# Antibody substitutions against a cyanobacterial XRE family transcriptional regulator

Target, an XRE family transcriptional regulator from Cyanophyceae: MYASLPRRQRKRHHRVDEIKVLPLEPSEFCKRWVDMPPEERGYYKVCVKAPAAATGLSERTVQGWGKNFEKRPDYVLNILRKEDILNQIRKLVLPPDAIKE

Starting Fv, numbered sequentially along its heavy (H:) and light (L:) chains: VH: QVQLLESGGKLVKPGGSLRLSCAASGFNIGNYPMIWIRQAPGKGLEWISYIGAQINVTIYADSLMGRFTISRDNAKNSLYLQMNSLRTEDTAVYYCARRYYDPSSKDRHRRYIEHWGQGTLVTVSS VL: DIVMTQSPLSLPVTPGEPASISCRSSQSLLNSNGYSNLEWYLQKPGQSPQLLIYLVSKRFSGVPDRFSGSGSGTDFTLKISRVEAEDAGVYYCMQSGGLPYTFGGGTKVEIK

Structure prediction before any mutation:
């Protein structure tokens, strides 16, 4: 009956879609933005907080995605990519006081 | 030059609430991990709360039992500590601090506290 | 929680003499990449703490080379080769290798 799970059809190439829609897995989001080395004791506990803060979902919900977040819903990938882009832009912003000098 | 200036410390009765502020200058407070550390009179230092750079990941010492909330207002370039259900053992000087963070960082092992405010005294007494 | 134990609690020192402060952690601070996040802070009388040493042995910018840190695993030492009057204050070790981050109880260095 089902040969595979339903899949999003392959989109036609569109410049806007290419720029804005590059999915980002929660584990990779954590590697980029969690301010802690992965080998530190307590890393997973902090990692759970990062996608929760970025998506507005509860920590309990994010914990349900598994240790590597493999069971995450597909819709969070674009949210995390957008937050990643915003964070990259925020890193480039000068402090307000620095501009006056 | 980086500066941190705490305010809001005062005498409060047990069970009361108080919000501490920390005004930052010389840097964008949203780009650095920020922490609160306290020191009871004549005692040592205690780390109590943390808010992450870029995203608002918050972490608290278990001893706070959920009574305190750290937050940040980037438009005012300020850090806050909301303290509820205050107890006499919360009497301390409260420091805000900026942790080392290199925005281009490949290395997360350098996590020392490089900038401290002057502290603000909270006294909880009946 | 990682308990950080400092000794001595009080250390009177004659100017020009060496000083040594011990810090012991209740579990190893060595992570899998070979780093130990152990720091030393000085709080001079009436002042906020200031960073002296990070990653066990690295001097923070502007810290005189009479300050040195050493150790591994659970045992760490701060040494001052020739104590000066300005070195008076309370020294704290701190671990930042695992949450919650914890400080030692402090060692008060007094100038005799």
């Amino acid at each position: 009956m089902y040969a595979s799970l339903p899949r999003r059809q392959r989109k036609r190439h569109h410049r806007v879609d290419e720029i804005k829609v590059l999915p980002l897995e929660p584990s990779e989001f954590c590697k980029r933005w969690v301010d802690m080395p992965p080998e530190e004791r307590g890393y997973y506990k902090v990692c759970v907080k990062a996608p929760a803060a970025a998506t507005g979902l509860s920590e309990r919900t994010v914990q349900g995605w598994g240790k590597n977040f493999e069971k995450r819903p597909d819709y969070v990938l674009n949210i995390l990519r957008k937050e990643d882009i915003l964070n990259q832009i925020r890193k480039l912003v000068l402090p307000p006081d620095a501009i006056k000098e | 030059q980086v500066q941190l200036l705490e305010s809001g410390g005062k005498l409060v009765k047990p069970g009361g609430s108080l919000r501490l502020s920390c005004a930052a200058s010389g840097f964008n407070i949203g780009n650095y991990p920020m922490i609160w550390i306290r020191q009871a009179p004549g005692k040592g230092l205690e780390w109590i709360s943390y808010i992450g750079a870029q995203i608002n990941v918050t972490i608290y010492a278990d001893s706070l039992m959920g009574r305190f909330t750290i937050s940040r207002d980037n438009a005012k370039n300020s850090l806050y500590l909301q303290m509820n259900s205050l107890r006499t053992e919360d009497t301390a000087v409260y420091y805000c601090a900026r942790r080392y963070y290199d925005p281009s960082s490949k290395d997360r092992h350098r996590r020392y506290i490089e900038h401290w405010g002057q502290g603000t005294l909270v006294t909880v007494s009946s | 929680d990682i308990v950080m134990t400092q000794s001595p609690l009080s250390l009177p020192v004659t100017p020009g003499e060496p000083a040594s402060i011990s810090c012991r952690s209740s579990q190893s601070l060595l992570n899998s990449n070979g780093y130990s996040n152990l720091e030393w802070y000085l709080q001079k009388p009436g002042q906020s703490p200031q960073l002296l040493i990070y990653l066990v042995s690295k001097r923070f910018s502007g810290v005189p080379d009479r300050f040195s840190g050493s150790g591994s695993g659970t045992d760490f030492t701060l040494k001052i080769s020739r104590v000066e009057a300005e070195d008076a204050g309370v020294y704290y070790c701190m671990q930042s290798g695992g949450l919650p981050y914890t400080f030692g109880g402090g060692t008060k260095v007094e100038i005799k």

All structures and outcomes here are computed, and experiments might show something different.

## The first two heavy-chain loops

What happens with H:p.Gly26Ile and H:p.Ile55Leu together? H:Gly26 has no stable target contact, while H:Ile55 rests against target Phe29 and Ala50.

Prediction: The candidate ranks level with the starting design, which remains the running best. H:Ile26 reaches target Glu101 and H:Leu55 adds Glu83, but H:Arg108 loses its contacts, possibly offsetting any gain.

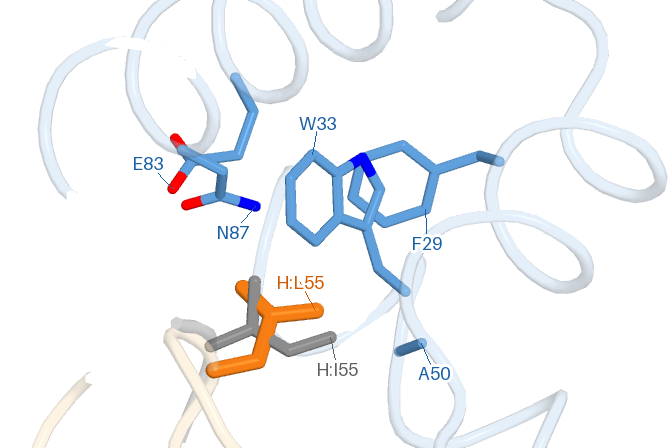
H:p.Ile55Leu, old side chain gray and new orange, with target Phe29, Trp33, Ala50 and Glu83 in blue. The close-ups each come from a single predicted structure, whose polar contacts are dashed; some don't hold up in repeat predictions, and the text doesn't count them.

How does H:p.Ile59His fare with H:p.Arg108Asp? H:Ile59 touches target Val46 and Lys49; H:Arg108, in CDR-H3, hydrogen-bonds to the Val34 backbone and meets Pro37.

Prediction: The calculation disfavors the pair. H:His59 keeps both neighbors, whereas H:Asp108 has no lasting contact. A negative charge may suit this acidic target loop poorly, though neither substitution is tested alone.

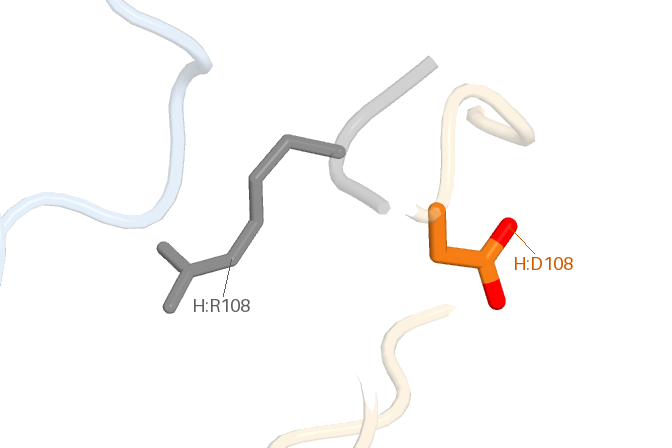
H:p.Arg108Asp, with the old binder laid onto the new pose and no target residue close enough to draw.

What follows from H:p.Asn31Arg and H:p.Gln54Val? H:Asn31 only grazes target Arg90 and Lys91, and H:Gln54 lies against Trp33 and Asn87.

Prediction: Predicted binding is stronger, and this candidate becomes the running best. H:Arg31 touches target Leu94 and hydrogen-bonds to the Leu94 and Pro95 backbone. H:Val54 meets Trp33 and Lys91, while H:Phe27 and H:Asn28 gain contacts at Asp97. Arginine's reach to backbone carbonyls and valine's nonpolar surface could both contribute.

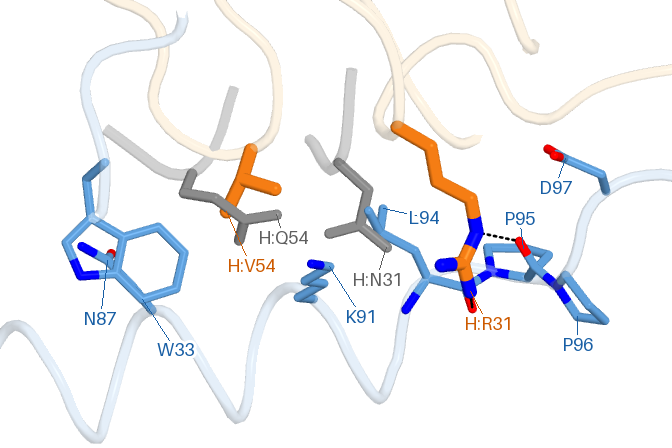
H:p.Gln54Val and H:p.Asn31Arg with target Trp33, Lys91, Leu94 and Pro95.

What do H:p.Val54Trp and H:p.Ile59Trp do? H:Val54 sits against target Trp33 and Lys91, and H:Ile59 against Val46 and Lys49.

Prediction: The ranking is about unchanged, so neither is kept. H:Trp54 extends to target Arg90 and Leu94, but H:Trp59 only skims Val46 and H:Asn74 loses Leu94. Gains and losses may cancel.

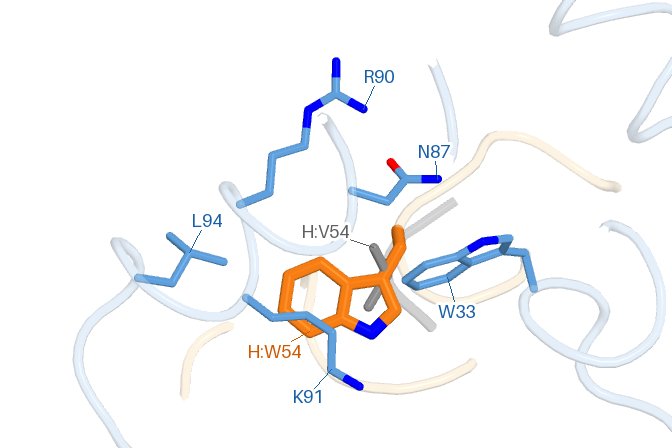
H:p.Val54Trp with target Trp33, Arg90, Lys91 and Leu94.

## The CDR3 loops and the target's acidic stretch

How does the design respond to L:p.Leu99Glu? L:Leu99 lies against target Met36 and shares a backbone-to-backbone hydrogen bond with Arg41.

Prediction: It ranks worse. L:Glu99 merely brushes target Met36, Lys45 and Val46, and the Arg41 bond is gone. A carboxylate is probably a poor replacement for leucine beside methionine, and new heavy-chain hydrogen bonds do not compensate.

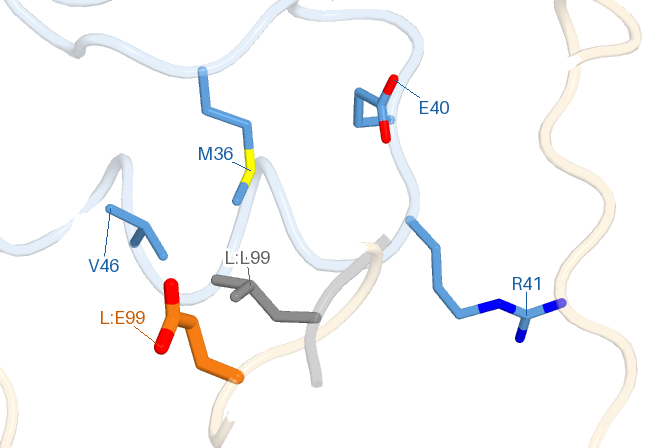
L:p.Leu99Glu with target Met36, Glu40, Arg41 and Val46.

What is the effect of H:p.Tyr101Met? The tyrosine covers target Asp35 and Met36.

Prediction: Predicted binding is much the same, and the tyrosine stays. H:Met101 retains only the Asp35 contact, suggesting that the aromatic ring is dispensable here.

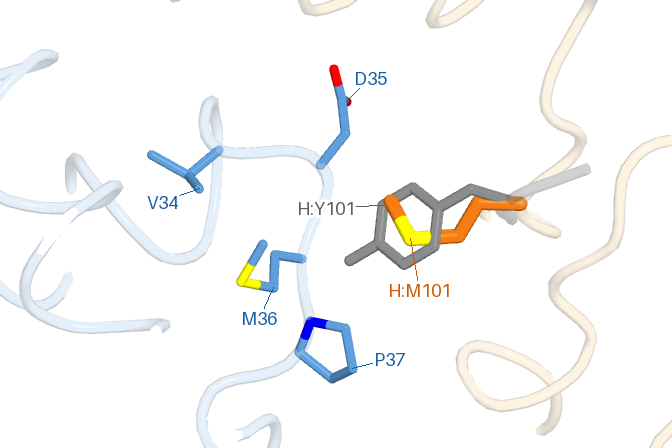
H:p.Tyr101Met with target Asp35, Met36 and Pro37.

Where does L:p.Gly98Asp leave the design? L:Gly98 makes only faint contact with target Glu40 and Arg41.

Prediction: The calculation has no preference, and the running best stands. L:Asp98 meets target Arg41 and forms a salt bridge with Lys45. However, L:Asn31 and L:Asn33 lose contacts with Glu39, and L:Gly97 loses its Arg41 bond, so the light chain seems to trade one set of interactions for another.

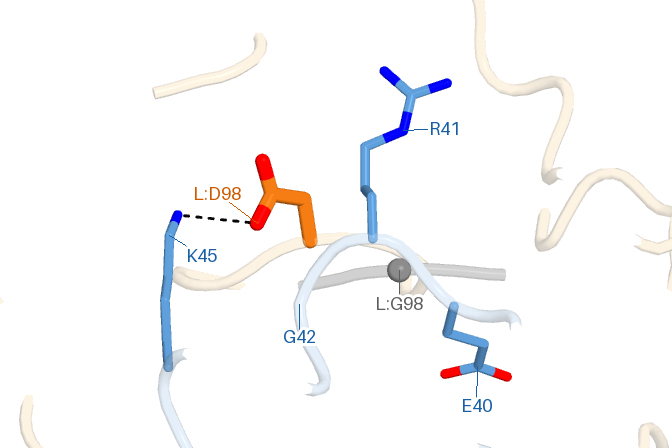
L:p.Gly98Asp with target Glu40, Arg41 and Lys45.

What comes of H:p.Ile55Ser with H:p.Arg111Leu? H:Ile55 now leans on target Trp33; H:Arg111 touches Pro37 and forms a salt bridge with Glu40.

Prediction: The pair ranks about the same and is set aside. H:Ser55 stays against target Trp33 and hydrogen-bonds to its backbone, while H:Leu111 keeps Pro37 without the salt bridge. Either that bridge contributes little or the new contacts make up for it.

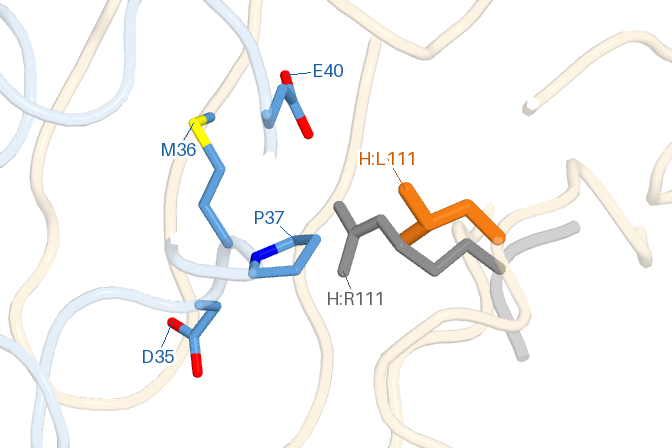
H:p.Arg111Leu with target Pro37 and Glu40.

## CDR-H2 and its surroundings

Does H:p.Ile59Ser change anything? The isoleucine contacts target Val46 and Lys49.

Prediction: The ranking hardly moves, and isoleucine is retained. H:Ser59 is left with a glancing touch on Val46, so this position appears to contribute little.

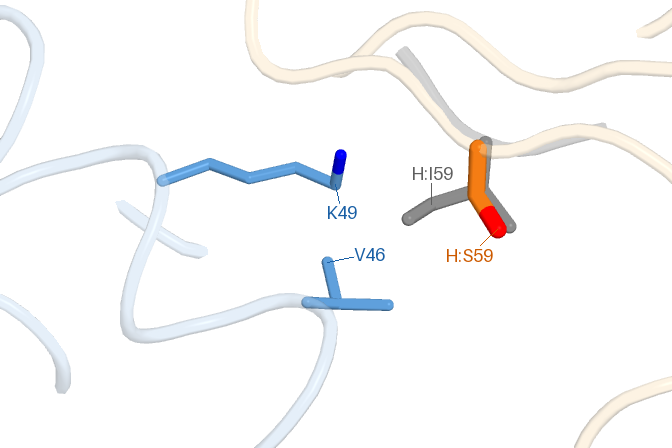
H:p.Ile59Ser with target Val46 and Lys49.

How do H:p.Ala53Arg and H:p.Ile55Leu perform? The H:Ala53 backbone hydrogen-bonds to target Asp35, and H:Ile55 touches Trp33.

Prediction: Predicted binding is weaker. H:Arg53 keeps the backbone bond and adds a salt bridge to Asp35, while H:Leu55 spreads over Phe29, Trp33 and Ala50. These contacts do not explain the decline. Leucine appeared in an earlier neutral pair, which casts suspicion on the bulky arginine without proving it responsible.

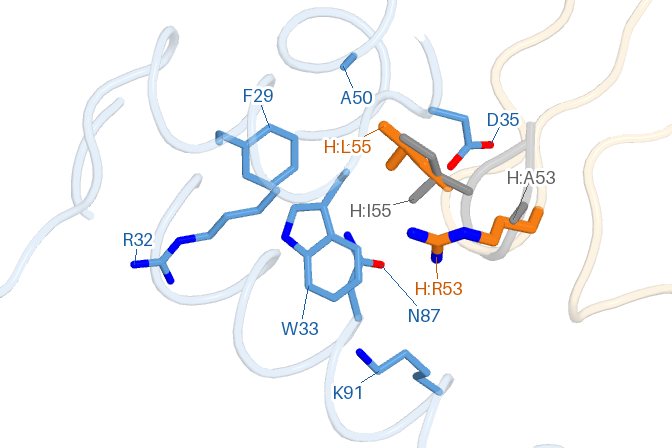
H:p.Ile55Leu and H:p.Ala53Arg with target Phe29, Trp33, Asp35 and Ala50.

What about H:p.Gly26Arg with L:p.Ser96Thr? H:Gly26 skims target Asp97 and Ala98, and L:Ser96 skims Glu40.

Prediction: Neither favored nor disfavored, this candidate is not carried forward. Both new side chains remain just as marginal, probably too peripheral to matter.

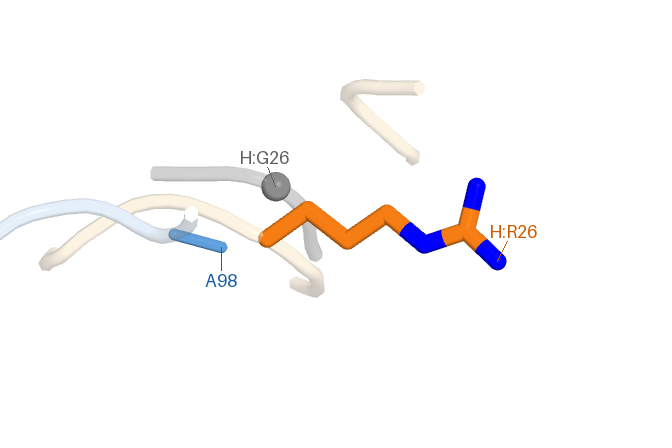
H:p.Gly26Arg with target Ala98.

How does H:p.Gly26His combine with H:p.Ile55Val? The glycine is at the fringe of target Asp97 and Ala98, and the isoleucine is against Trp33.

Prediction: The candidate ties with the running best, which stays. H:His26 only brushes target Ala98 and Ile99. H:Val55 preserves the Trp33 contact, for which a shorter branched side chain seems sufficient.

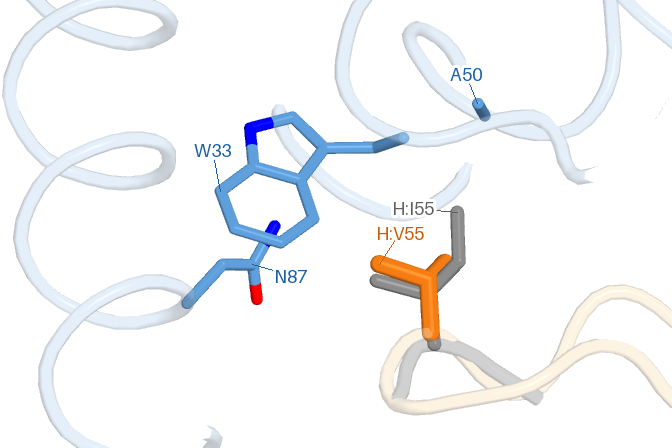
H:p.Ile55Val with target Trp33, Ala50 and Asn87.

What does H:p.Gly52Leu bring? The glycine makes scant contact with target Asp35.

Prediction: The calculation favors it, making it the running best. H:Leu52 nestles against target Val34, Asp35 and Val46. As the only substitution, it earns the credit, most likely by filling space beside the valines that glycine leaves empty.

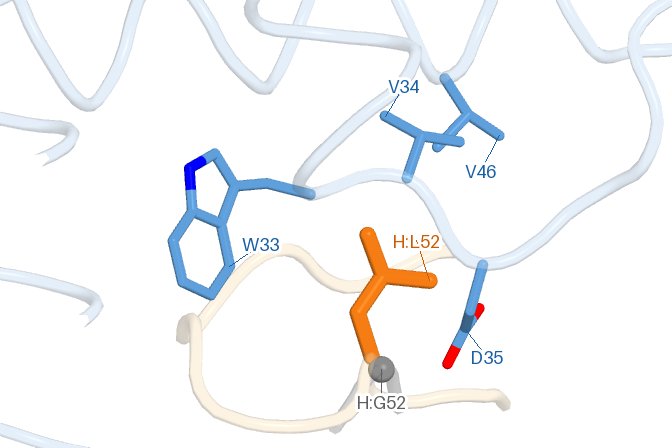
H:p.Gly52Leu with target Val34, Asp35 and Val46.

What results from H:p.Tyr50His and H:p.Ile55Phe? H:Tyr50 hydrogen-bonds to target Asp35 and touches Met36, while H:Ile55 rests on Trp33.

Prediction: This pair ranks worse. H:His50 keeps the hydrogen bond but loses Met36, and H:Phe55 leaves Trp33 for Phe29, Ala50, Ala54 and Asn87. Either lost nonpolar contact could be responsible.

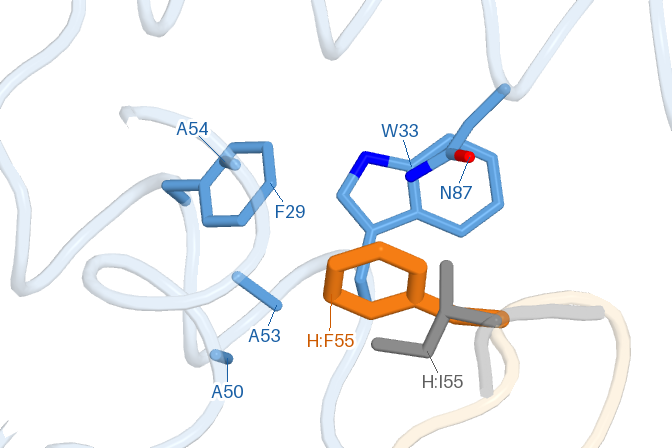
H:p.Ile55Phe with target Phe29, Trp33, Ala50, Ala54 and Asn87.

## Heavy-chain contacts with the target's tail and acidic loop

How do H:p.Asn28Thr and H:p.Leu52Met compare with the running best? H:Asn28 touches target Leu94 and hydrogen-bonds to the Pro95 backbone and, through its own backbone, to Asp97. H:Leu52 contacts Val34, Asp35 and Val46.

Prediction: The candidate ranks better and becomes the running best. H:Thr28 preserves its predecessor's contacts and also presses against Pro95, plausibly through its methyl group. H:Met52 keeps Val34 and Asp35 but gives up Val46. Their separate contributions are unknown.

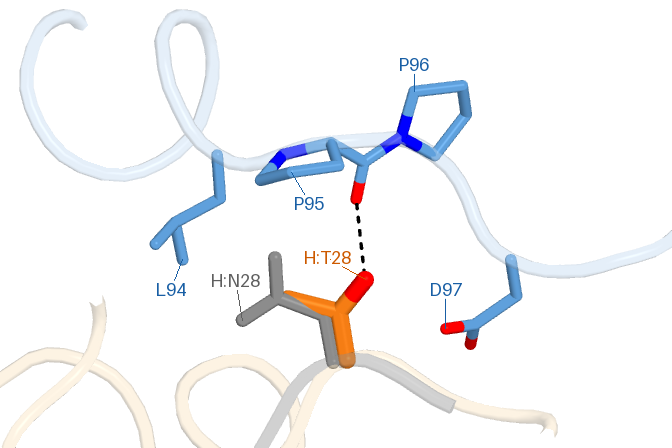
H:p.Asn28Thr with target Leu94, Pro95 and Asp97.

What does H:p.His109Asn do? At this stage the histidine only grazes target Glu39.

Prediction: There is no appreciable change in predicted binding, and the histidine stays. H:Asn109 is equally marginal, and a new salt bridge from H:Arg108 to Glu39 brings no evident benefit.

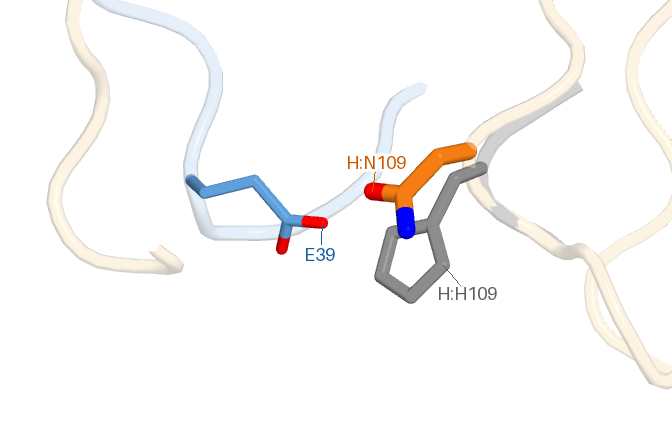
H:p.His109Asn with target Glu39.

## What the predictions favor at this interface

The overall best carries H:p.Asn28Thr, H:p.Asn31Arg, H:p.Gly52Met and H:p.Gln54Val. It ranks far better than the start, with a confidently modelled interface.

Its sequence: VH: QVQLLESGGKLVKPGGSLRLSCAASGFTIGRYPMIWIRQAPGKGLEWISYIMAVINVTIYADSLMGRFTISRDNAKNSLYLQMNSLRTEDTAVYYCARRYYDPSSKDRHRRYIEHWGQGTLVTVSS VL: DIVMTQSPLSLPVTPGEPASISCRSSQSLLNSNGYSNLEWYLQKPGQSPQLLIYLVSKRFSGVPDRFSGSGSGTDFTLKISRVEAEDAGVYYCMQSGGLPYTFGGGTKVEIK

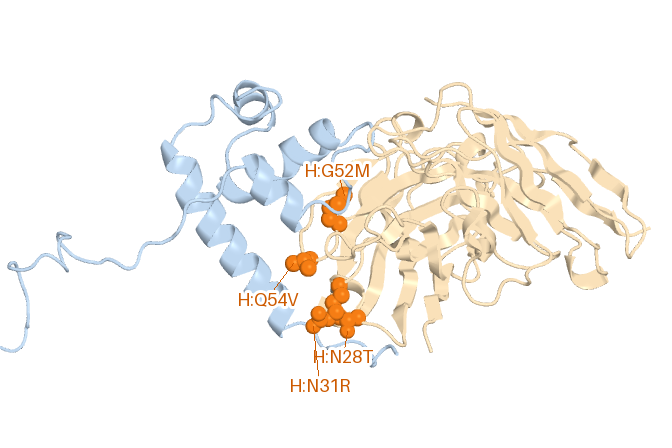
The final complex, target pale blue and binder pale orange, with side chains that differ from the start as orange spheres.

The clearest preference is for a sizeable nonpolar side chain, leucine or methionine, at H:52 against target Val34 and Asp35. The predictions also favor H:Thr28 and H:Arg31, which combine surface contact with hydrogen bonds to the target backbone around Leu94 and Pro95, and H:Val54 against Trp33 and Lys91. Each of these three arrived with a partner substitution, so its individual worth is uncertain.

Target Asp35 is a hub, hydrogen-bonded by H:Tyr50, H:Arg99 and the H:Ala53 backbone. Beside it, the predictions favor keeping nonpolar L:Leu99 on Met36. Polar light-chain residues and H:Arg111 meet Glu39 and Glu40, though that arginine is replaced without net loss in a paired candidate. H:26, H:59, H:101 and H:109 appear tolerant, and H:55 accepts smaller residues that still reach Trp33.

The substitution most clearly to avoid is glutamate at L:99. Pairs containing H:Asp108, H:Arg53, or H:His50 with H:Phe55 are also disfavored. Added salt bridges never coincide with a better ranking here, so the predictions favor filling space and bonding to the target backbone over adding charge pairs.